Scientist: The target is PTP-2 from Alphabaculovirus: MHTNEDNFTQLSNGNFINVSCILDDKLYLGGIIYDVEDLKRFIVEKDIGAIVSVWDDSMLKAEQLGIPREDYLYIYIHDNVVANIMHHFDSTYRFIEQKLREGKKVYVHCHAGVSRSATIVIYFLMKHCNISLAEAYQIVVDRRNIRPNDSFLRQLQMAESQMEF

The starting design is a 79-residue minibinder: SEREALRKRLFKIMTPKQQKLAELLQAKLPKVQAAYDKVKRDGDPEDEDTQKELEKLTFLIKQIQHNIDVLYDNVYLNQ

Folding the sequences together gives this model.
Amino acid sequence: MHTNEDNFTQLSNGNFINVSCILDDKLYLGGIIYDVEDLKRFIVEKDIGAIVSVWDDSMLKAEQLGIPREDYLYIYIHDNVVANIMHHFDSTYRFIEQKLREGKKVYVHCHAGVSRSATIVIYFLMKHCNISLAEAYQIVVDRRNIRPNDSFLRQLQMAESQMEF
Amino acid sequence: SEREALRKRLFKIMTPKQQKLAELLQAKLPKVQAAYDKVKRDGDPEDEDTQKELEKLTFLIKQIQHNIDVLYDNVYLNQ
């Protein structure tokens, strides 16, 4: 059983980051890591090879983190009821799927790690595992306390209705 | 403030693990802020090493504040 106080991971230096592992040391979901040294430490310690930013702030300086530009996907999007996150579902799925197929581990983040990035990870799981929205949501909430906004949940429901199982 | 009063209430309903983390972060924040203030006051603003240290401390302050805010927001939204 996963508890909500486990949204933080402790790094080897004792510092905490707002990041959770979702798929067997392969896929990480979380919020931004502002401290560059801790971000670098996270990348090294978990062997992160690709990053997806899904938020309304600046791109990460991926090459300074040792992440080649082709292994960094930046999506500018607000966390509000008018944002069209569904437009990005297929491109983020293809990016994450490809990086995992290449043997790379993926970190998907937004600001707090509970809405925008959570929505992207839920959609990824739906398609990657060929499971329902309810099942994908449960996988994530078993490992992390999340709360996508209601519009994003409706967009996940719309995407589910268009999928073939 | 109203925010401080809310956080006192939220602290009481946290798990012991959450309370320990909140206490650790809240104790660390003013120490890092004081380190920032000392560098700002004593350092030469045109010195590159002074500028780099202020930038490093700015991001550390931002990280600690982010972790505090996320911890309390998570407790608030799950009650």
């Amino acid at each position: 059983m996963h508890t909500n106080e486990d949204n933080f991971t402790q790094l080897s230096n004792g510092n905490f980051i707002n990041v959770s592992c979702i798929l067997d040391d392969k896929l990480y979901l979380g919020g931004i890591i502002y401290d560059v040294e801790d971000l670098k430490r996270f990348i090294v310690e978990k062997d992160i090879g690709a990053i997806v930013s899904v938020w309304d702030d600046s791109m990460l300086k991926a090459e300074q983190l040792g992440i080649p530009r082709e292994d960094y996907l930046y999506i500018y999007i607000h966390d509000n009821v008018v944002a069209n996150i569904m437009h990005h579902f297929d491109s983020t799925y293809r990016f994450i799927e490809q990086k995992l197929r290449e043997g790379k581990k993926v970190y998907v983040h937004c600001h707090a790690g509970v809405s925008r990035s959570a929505t992207i990870v839920i959609y990824f799981l739906m398609k990657h595992c060929n499971i329902s929205l309810a099942e994908a949501y449960q996988i994530v909430v078993d490992r992390r306390n999340i709360r996508p906004n209601d519009s994003f949940l409706r967009q996940l429901q719309m995407a589910e209705s268009q999928m073939e199982f | 403030s109203e925010r401080e009063a809310l956080r006192k209430r939220l602290f009481k309903i946290m798990t012991p693990k959450q309370q320990k983390l909140a206490e650790l972060l809240q104790a660390k924040l003013p120490k890092v802020q004081a380190a920032y203030d000392k560098v700002k006051r004593d350092g030469d603003p045109e010195d590159e090493d002074t500028q780099k240290e202020l930038e490093k401390l700015t991001f550390l302050i931002k990280q600690i504040q982010h972790n505090i805010d996320v911890l309390y927001d998570n407790v608030y939204l799950n009650q």

Colleague: Every structure and outcome here comes from computation, and none from a measurement.

Scientist: Is the binder variant T15S/N67R something I'd regret ordering, binding-wise?

Colleague: Probably; predicted binding gets far worse. In the starting binder, loop residue T15 rests against target E5. N67, on helix 3, lies against target F8 and hydrogen-bonds to the backbone of target F16. The variant has no reliable placement on the target. A long, charged arginine may not fit where asparagine reaches the backbone, though the two mutations aren't separated. The starting design remains the current lead.

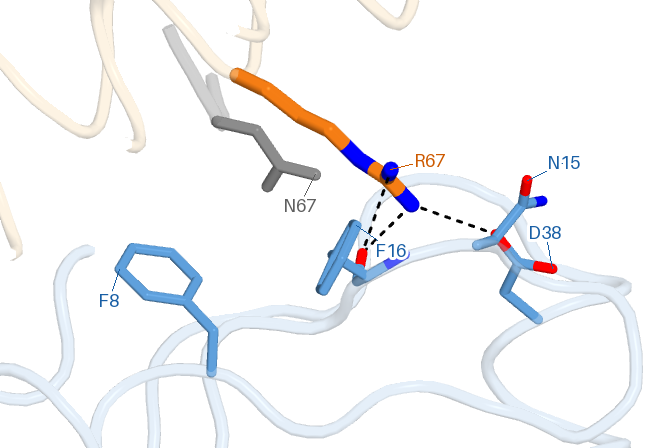
Binder N67R beside target F8, N15, F16 and D38, with the old side chain gray, the new one orange and target residues blue. Here and below, any dashes link polar atoms that lie close in one sampled model; some don't hold up in repeat predictions, and the text doesn't count them.

Scientist: True or false: Q18R/F59D would boost the binder's predicted affinity.

Colleague: False; predicted affinity drops sharply. Binder Q18, on helix 2, only grazes target E5, while binder F59, on helix 3, leans on target Y34. With both changed, the complex can't be modelled with confidence. An aspartate near target D35 might be repelled, but the arginine could also be responsible.

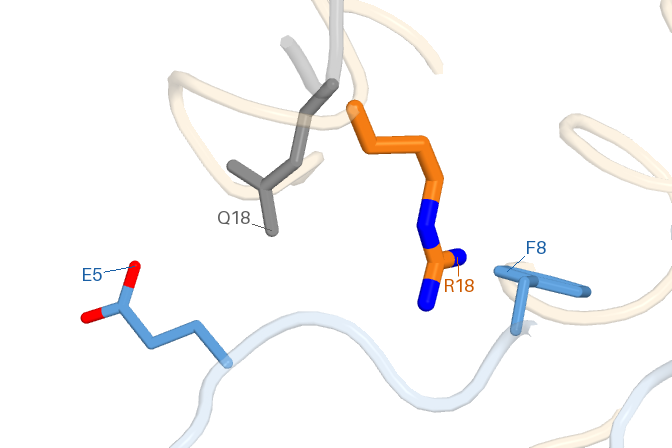
Binder Q18R with target E5 and F8.

Scientist: Is L60Q expected to increase affinity for the target?

Colleague: Yes, an increase is expected, and L60Q joins the current lead. This helix 3 position only brushes target D35, before and after. A polar amide plausibly suits the neighborhood of that acidic group better than leucine does. Elsewhere, binder H66 gains a hydrogen bond to the backbone of target H111, though that needn't be the cause.

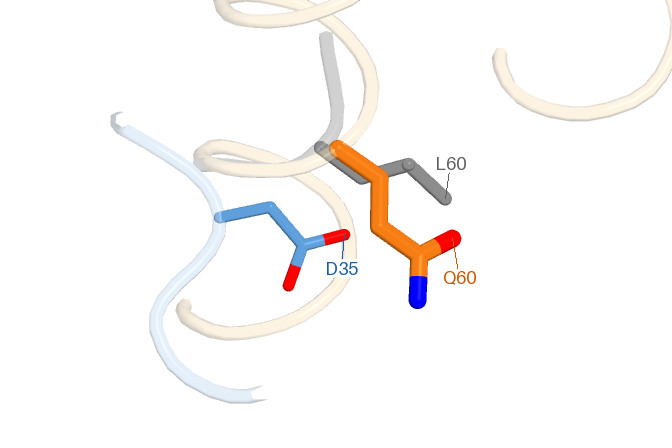
Binder L60Q with target D35.

Scientist: Would L21W/N74Q be a stronger or a weaker candidate for binding?

Colleague: Much weaker, the prediction suggests. Binder L21, on helix 2, sits against target D6, F8 and F16; tryptophan keeps only the two phenylalanines. On helix 3, binder N74 hydrogen-bonds to target N145, whereas the longer glutamine touches target N7 instead. Binder H66 also loses its backbone bond. Either extra bulk beside the rings or the displaced amide could be the cost.

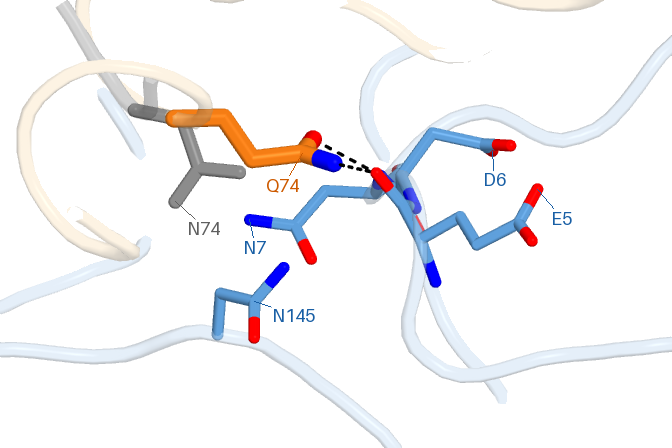
Binder N74Q with target E5, D6, N7 and N145.

Scientist: Is H66I/N78Q an upgrade over the current lead?

Colleague: No, it's a predicted downgrade. Binder H66, on helix 3, contacts target I32, Y34 and H111. Isoleucine keeps the last two but can't hydrogen-bond to the H111 backbone, and binder Q63 stops packing against target Y34. Binder residue 78 remains peripheral, skimming target N145 and now E5. Isoleucine's branching close to the backbone may fit poorly here, but its effect isn't isolated.

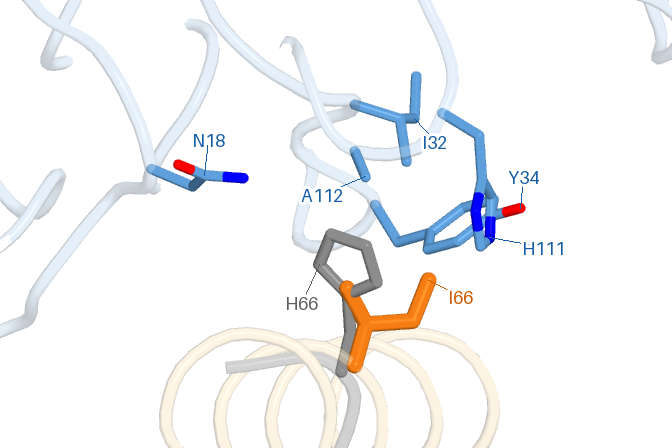
Binder H66I with target N18, I32, Y34, H111 and A112.

Scientist: Would I regret ordering H66Q?

Colleague: Probably; modelled binding gets much worse. Glutamine keeps the bond to the target's H111 backbone and the contact with Y34, but no longer nestles against I32 or H111. A new contact between binder V70 and target N18 doesn't compensate. I infer that filling this spot matters more than supplying the hydrogen bond.

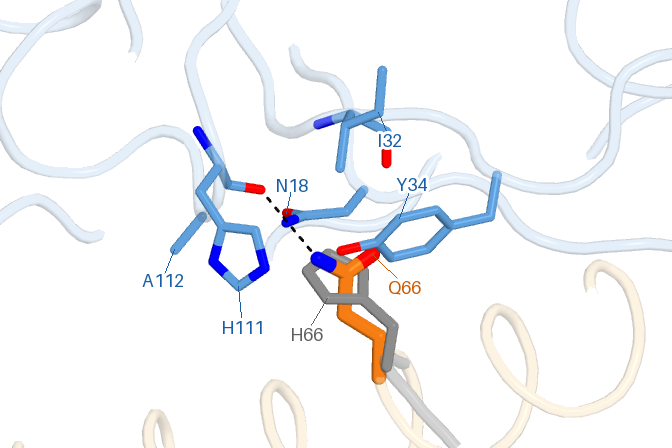
Binder H66Q with target N18, I32, Y34, H111 and A112.

Scientist: True or false: F59W would raise predicted affinity.

Colleague: False; it stays about level in the prediction. Tryptophan lies against target Y34 just as phenylalanine does, and binder K17 picks up packing against target D6. The larger ring seems to add nothing useful, so the current lead keeps F59.

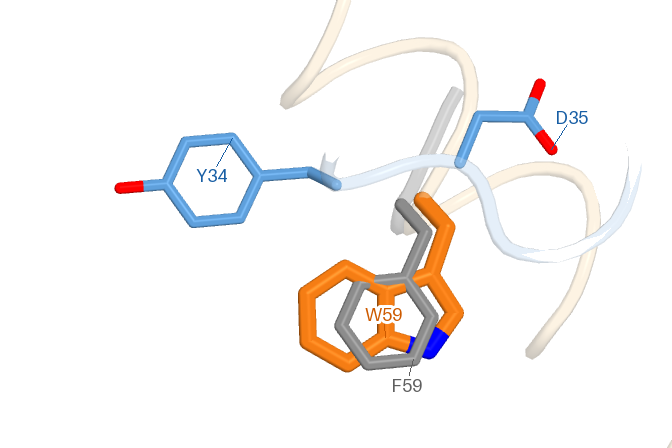
Binder F59W with target Y34 and D35.

Scientist: Is F59R/Q63Y expected to increase affinity?

Colleague: No; a large decrease is expected. Binder Q63, on helix 3, fits against target I33, Y34 and D35 and hydrogen-bonds to the backbone of the last two, while binder F59 touches the same Y34. No trustworthy complex emerges for the variant. Tyrosine probably can't reproduce the bonds of glutamine's slimmer amide, although the arginine may contribute too.

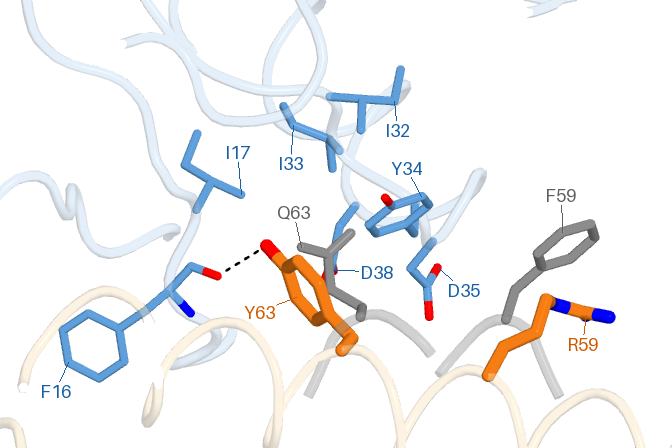
Binder Q63Y and F59R with target F16, I17, I32, I33, Y34, D35 and D38.

Scientist: Would N74H make a stronger or a weaker candidate?

Colleague: Neither; predicted binding seems equivalent, and the current lead keeps N74. Histidine still touches target N145 but gives up the hydrogen bond. Meanwhile, binder T15 gains a hydrogen bond to target E5, and binder L71 loses contact with target F8. These shifts may cancel, or the bond to N145 may simply be worth little.

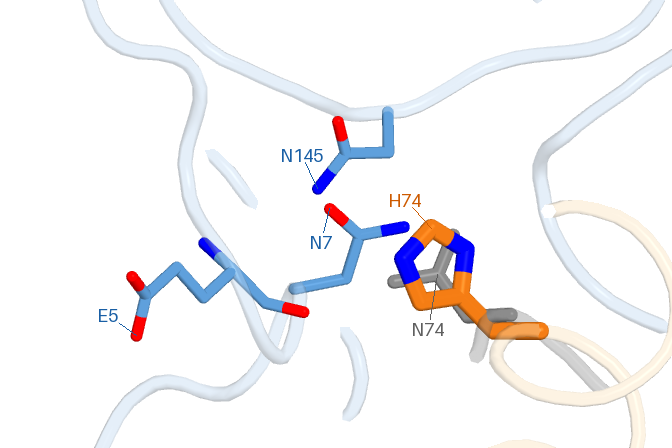
Binder N74H with target E5, N7 and N145.

Scientist: Is L77Y an upgrade for binding?

Colleague: Yes, it's a predicted upgrade, so the current lead now carries L60Q/L77Y. Near the end of helix 3, both side chains rest against target R147, and with tyrosine present, binder N74 gains a hydrogen bond to that arginine. An aromatic face can pair favorably with arginine's flat, positively charged group, which may explain the gain along with the new bond.

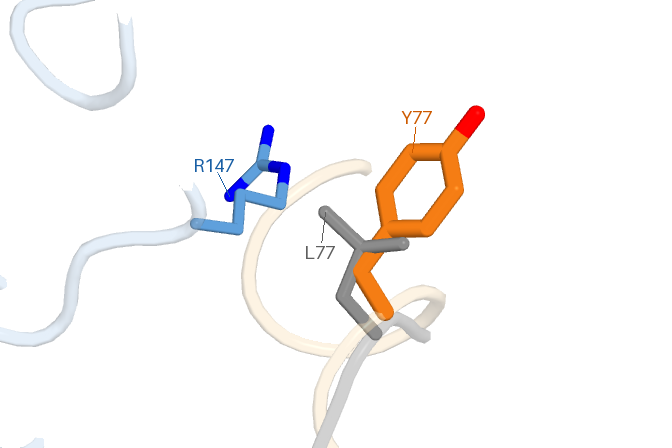
Binder L77Y with target R147.

Scientist: Is T15H/N67V an order I'd regret?

Colleague: Probably; computed binding is far worse. In the current lead, T15 touches and hydrogen-bonds to target E5, and N67 still meets target F8 and the F16 backbone. The variant finds no convincing docked position. Valine's side chain can't make that backbone bond, which makes it a suspect, but this pair alone can't clear the histidine.

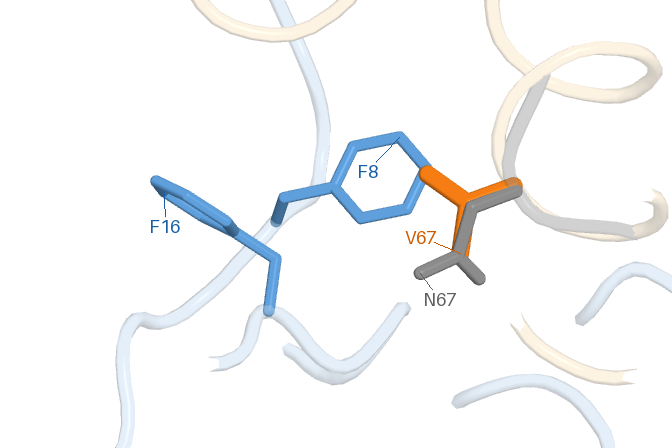
Binder N67V with target F8 and F16, the variant laid onto the earlier design's pose.

Scientist: True or false: N67V alone would boost predicted affinity.

Colleague: False; predicted affinity falls steeply. Again the binder can't be placed reliably, so this mutation is sufficient without T15H. Although valine might seem a good neighbor for target F8, the position appears to need asparagine's hydrogen bond to the target's F16 backbone. Covering a backbone polar group without giving it a partner is generally costly.

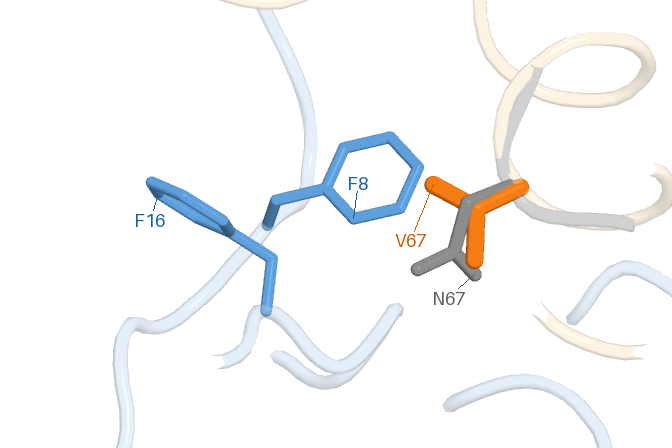
Binder N67V superimposed on the earlier design's pose, beside target F8 and F16.

Scientist: Is K62M expected to increase affinity?

Colleague: No; essentially no change is expected, and K62 stays. On helix 3, both lysine and methionine lie along target Y34, suggesting that the contact uses lysine's hydrocarbon stretch more than its charge. Binder H66 loses its contact with target I32 and its bond to the H111 backbone, with no evident net penalty.

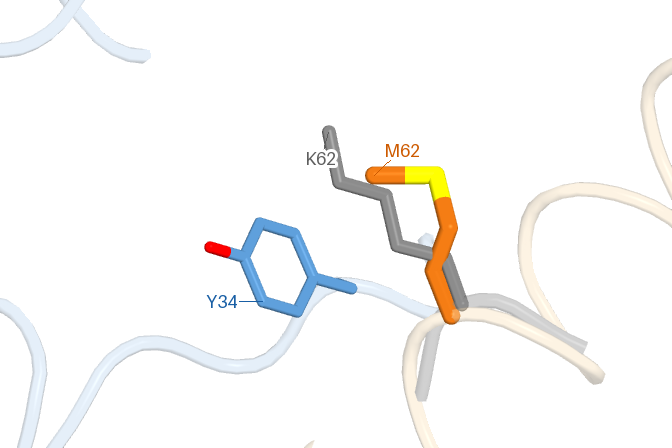
Binder K62M with target Y34.

Scientist: Would K28T/N67F be a stronger or a weaker candidate?

Colleague: Far weaker, as modelled. Binder K28, on helix 2, hydrogen-bonds to target N15 in the current lead, and binder N67 bonds to the target's F16 backbone. The variant's placement is too uncertain to read new contacts. Phenylalanine adds bulk and removes the amide, fitting the pattern at 67, though K28T isn't assessed separately.

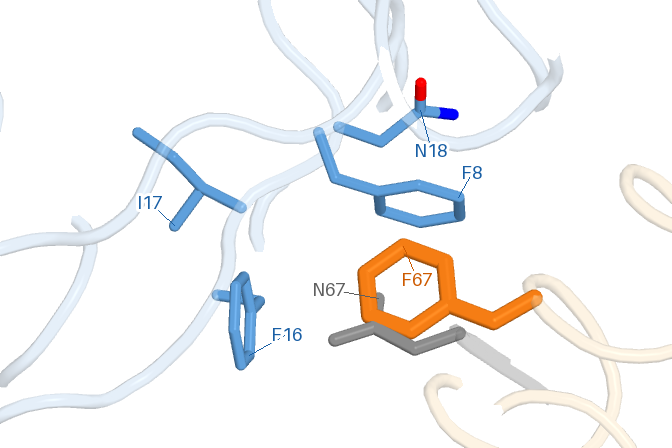
Binder N67F with target F8, F16, I17 and N18.

Scientist: Is H66L an upgrade over the current lead?

Colleague: No, it's predicted to be a sideways move, so H66 stays. Leucine keeps contact with target Y34 and H111, without the I32 contact or the backbone bond. Binder N74 gains a bond to the backbone of target D6, and binder F59 loses contact with target V36. Nonpolar packing seems sufficient at 66. Isoleucine touches the same two residues, so the poorer showing of H66I/N78Q may reflect its shape, its partner mutation or the earlier background.

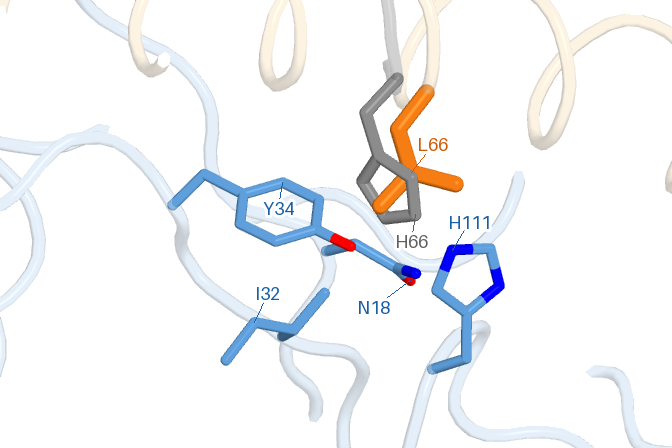
Binder H66L with target N18, I32, Y34 and H111.

Scientist: Binding-wise, would I regret ordering K62R/N67V?

Colleague: Probably; predicted binding is much poorer. The current lead has K62 against target Y34 and N67 against target F8, bonded to the F16 backbone, whereas the variant yields no dependable arrangement. N67V does that by itself, so all we learn about arginine at 62 is that it offers no rescue.

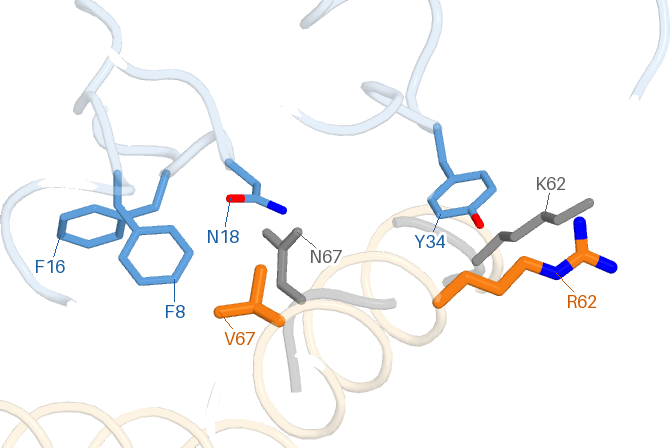
Binder N67V and K62R with target F8, F16, N18 and Y34.

Scientist: True or false: K28S would improve predicted affinity.

Colleague: False; computed affinity holds roughly level, and K28 is retained. The short serine loses the hydrogen bond to target N15 and makes no lasting contact of its own. Binder F59 also comes away from target V36. The lysine's bond appears dispensable, perhaps because water serves N15 about as well.

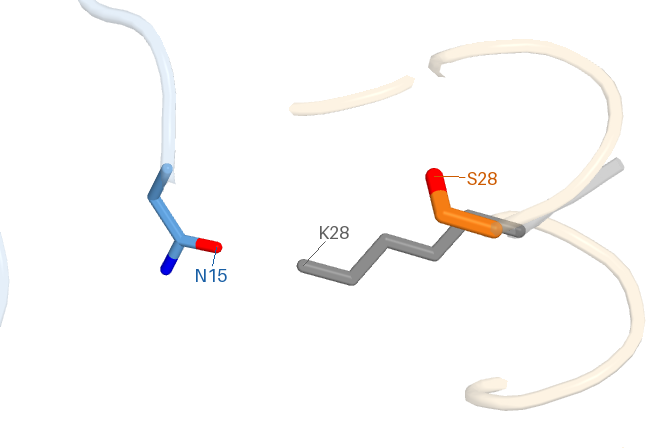
Binder K28S with target N15.

Scientist: Is E23D/F59G expected to increase affinity?

Colleague: Yes, an increase is expected, and both mutations enter the current lead. Binder residue 23, on helix 2, has no persistent target contact in either form. Binder F59 sits against target Y34 and V36, while glycine only skims Y34 and D35. Binder H66 also loses its contact with target I32 and its bond to the H111 backbone. These contacts don't explain the gain, and neither mutation can take the credit alone.

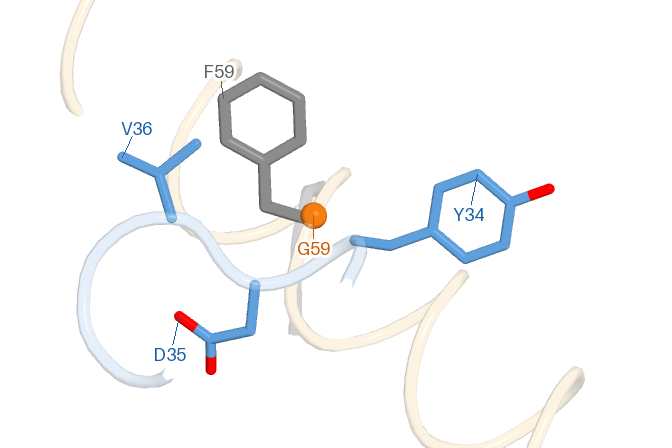
Binder F59G with target Y34, D35 and V36.

Scientist: Which design comes out best overall?

Colleague: The one carrying E23D/F59G/L60Q/L77Y, which has a confidently modelled interface and is predicted to bind far better than the start. Its sequence is: SEREALRKRLFKIMTPKQQKLADLLQAKLPKVQAAYDKVKRDGDPEDEDTQKELEKLTGQIKQIQHNIDVLYDNVYYNQ

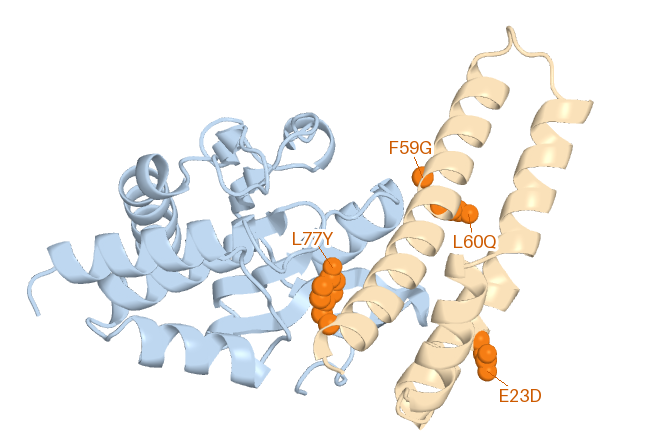
The whole final complex, with the target pale blue, the binder pale orange and the side chains that differ from the start as orange spheres.

Scientist: So what does this target want from a binder?

Colleague: The predictions favor amides on helix 3 that reach the target's backbone: binder N67 to F16, and binder Q63 to Y34 and D35. The case for N67 is firmer, since Q63 changes only in a pair. Around these, binder L21, V70 and L71 give target F8 a nonpolar cover, with L21 also meeting F16.

Binder position 66 seems to need packing against target Y34 and H111, which histidine or leucine supplies. At 62, the long chain of lysine or methionine serves against target Y34. Tyrosine is favored over leucine at 77, where it and binder N74 engage target R147, and glutamine over leucine at 60, near target D35. The binder's lysine at 28 and ring at 59 both appear optional.

The predictions argue most clearly against valine at 67 and glutamine at 66, and every variant that replaces N67 fares far worse. A charge at 59, tyrosine at 63, L21W/N74Q and H66I/N78Q also warrant caution, though that evidence comes only from paired mutations.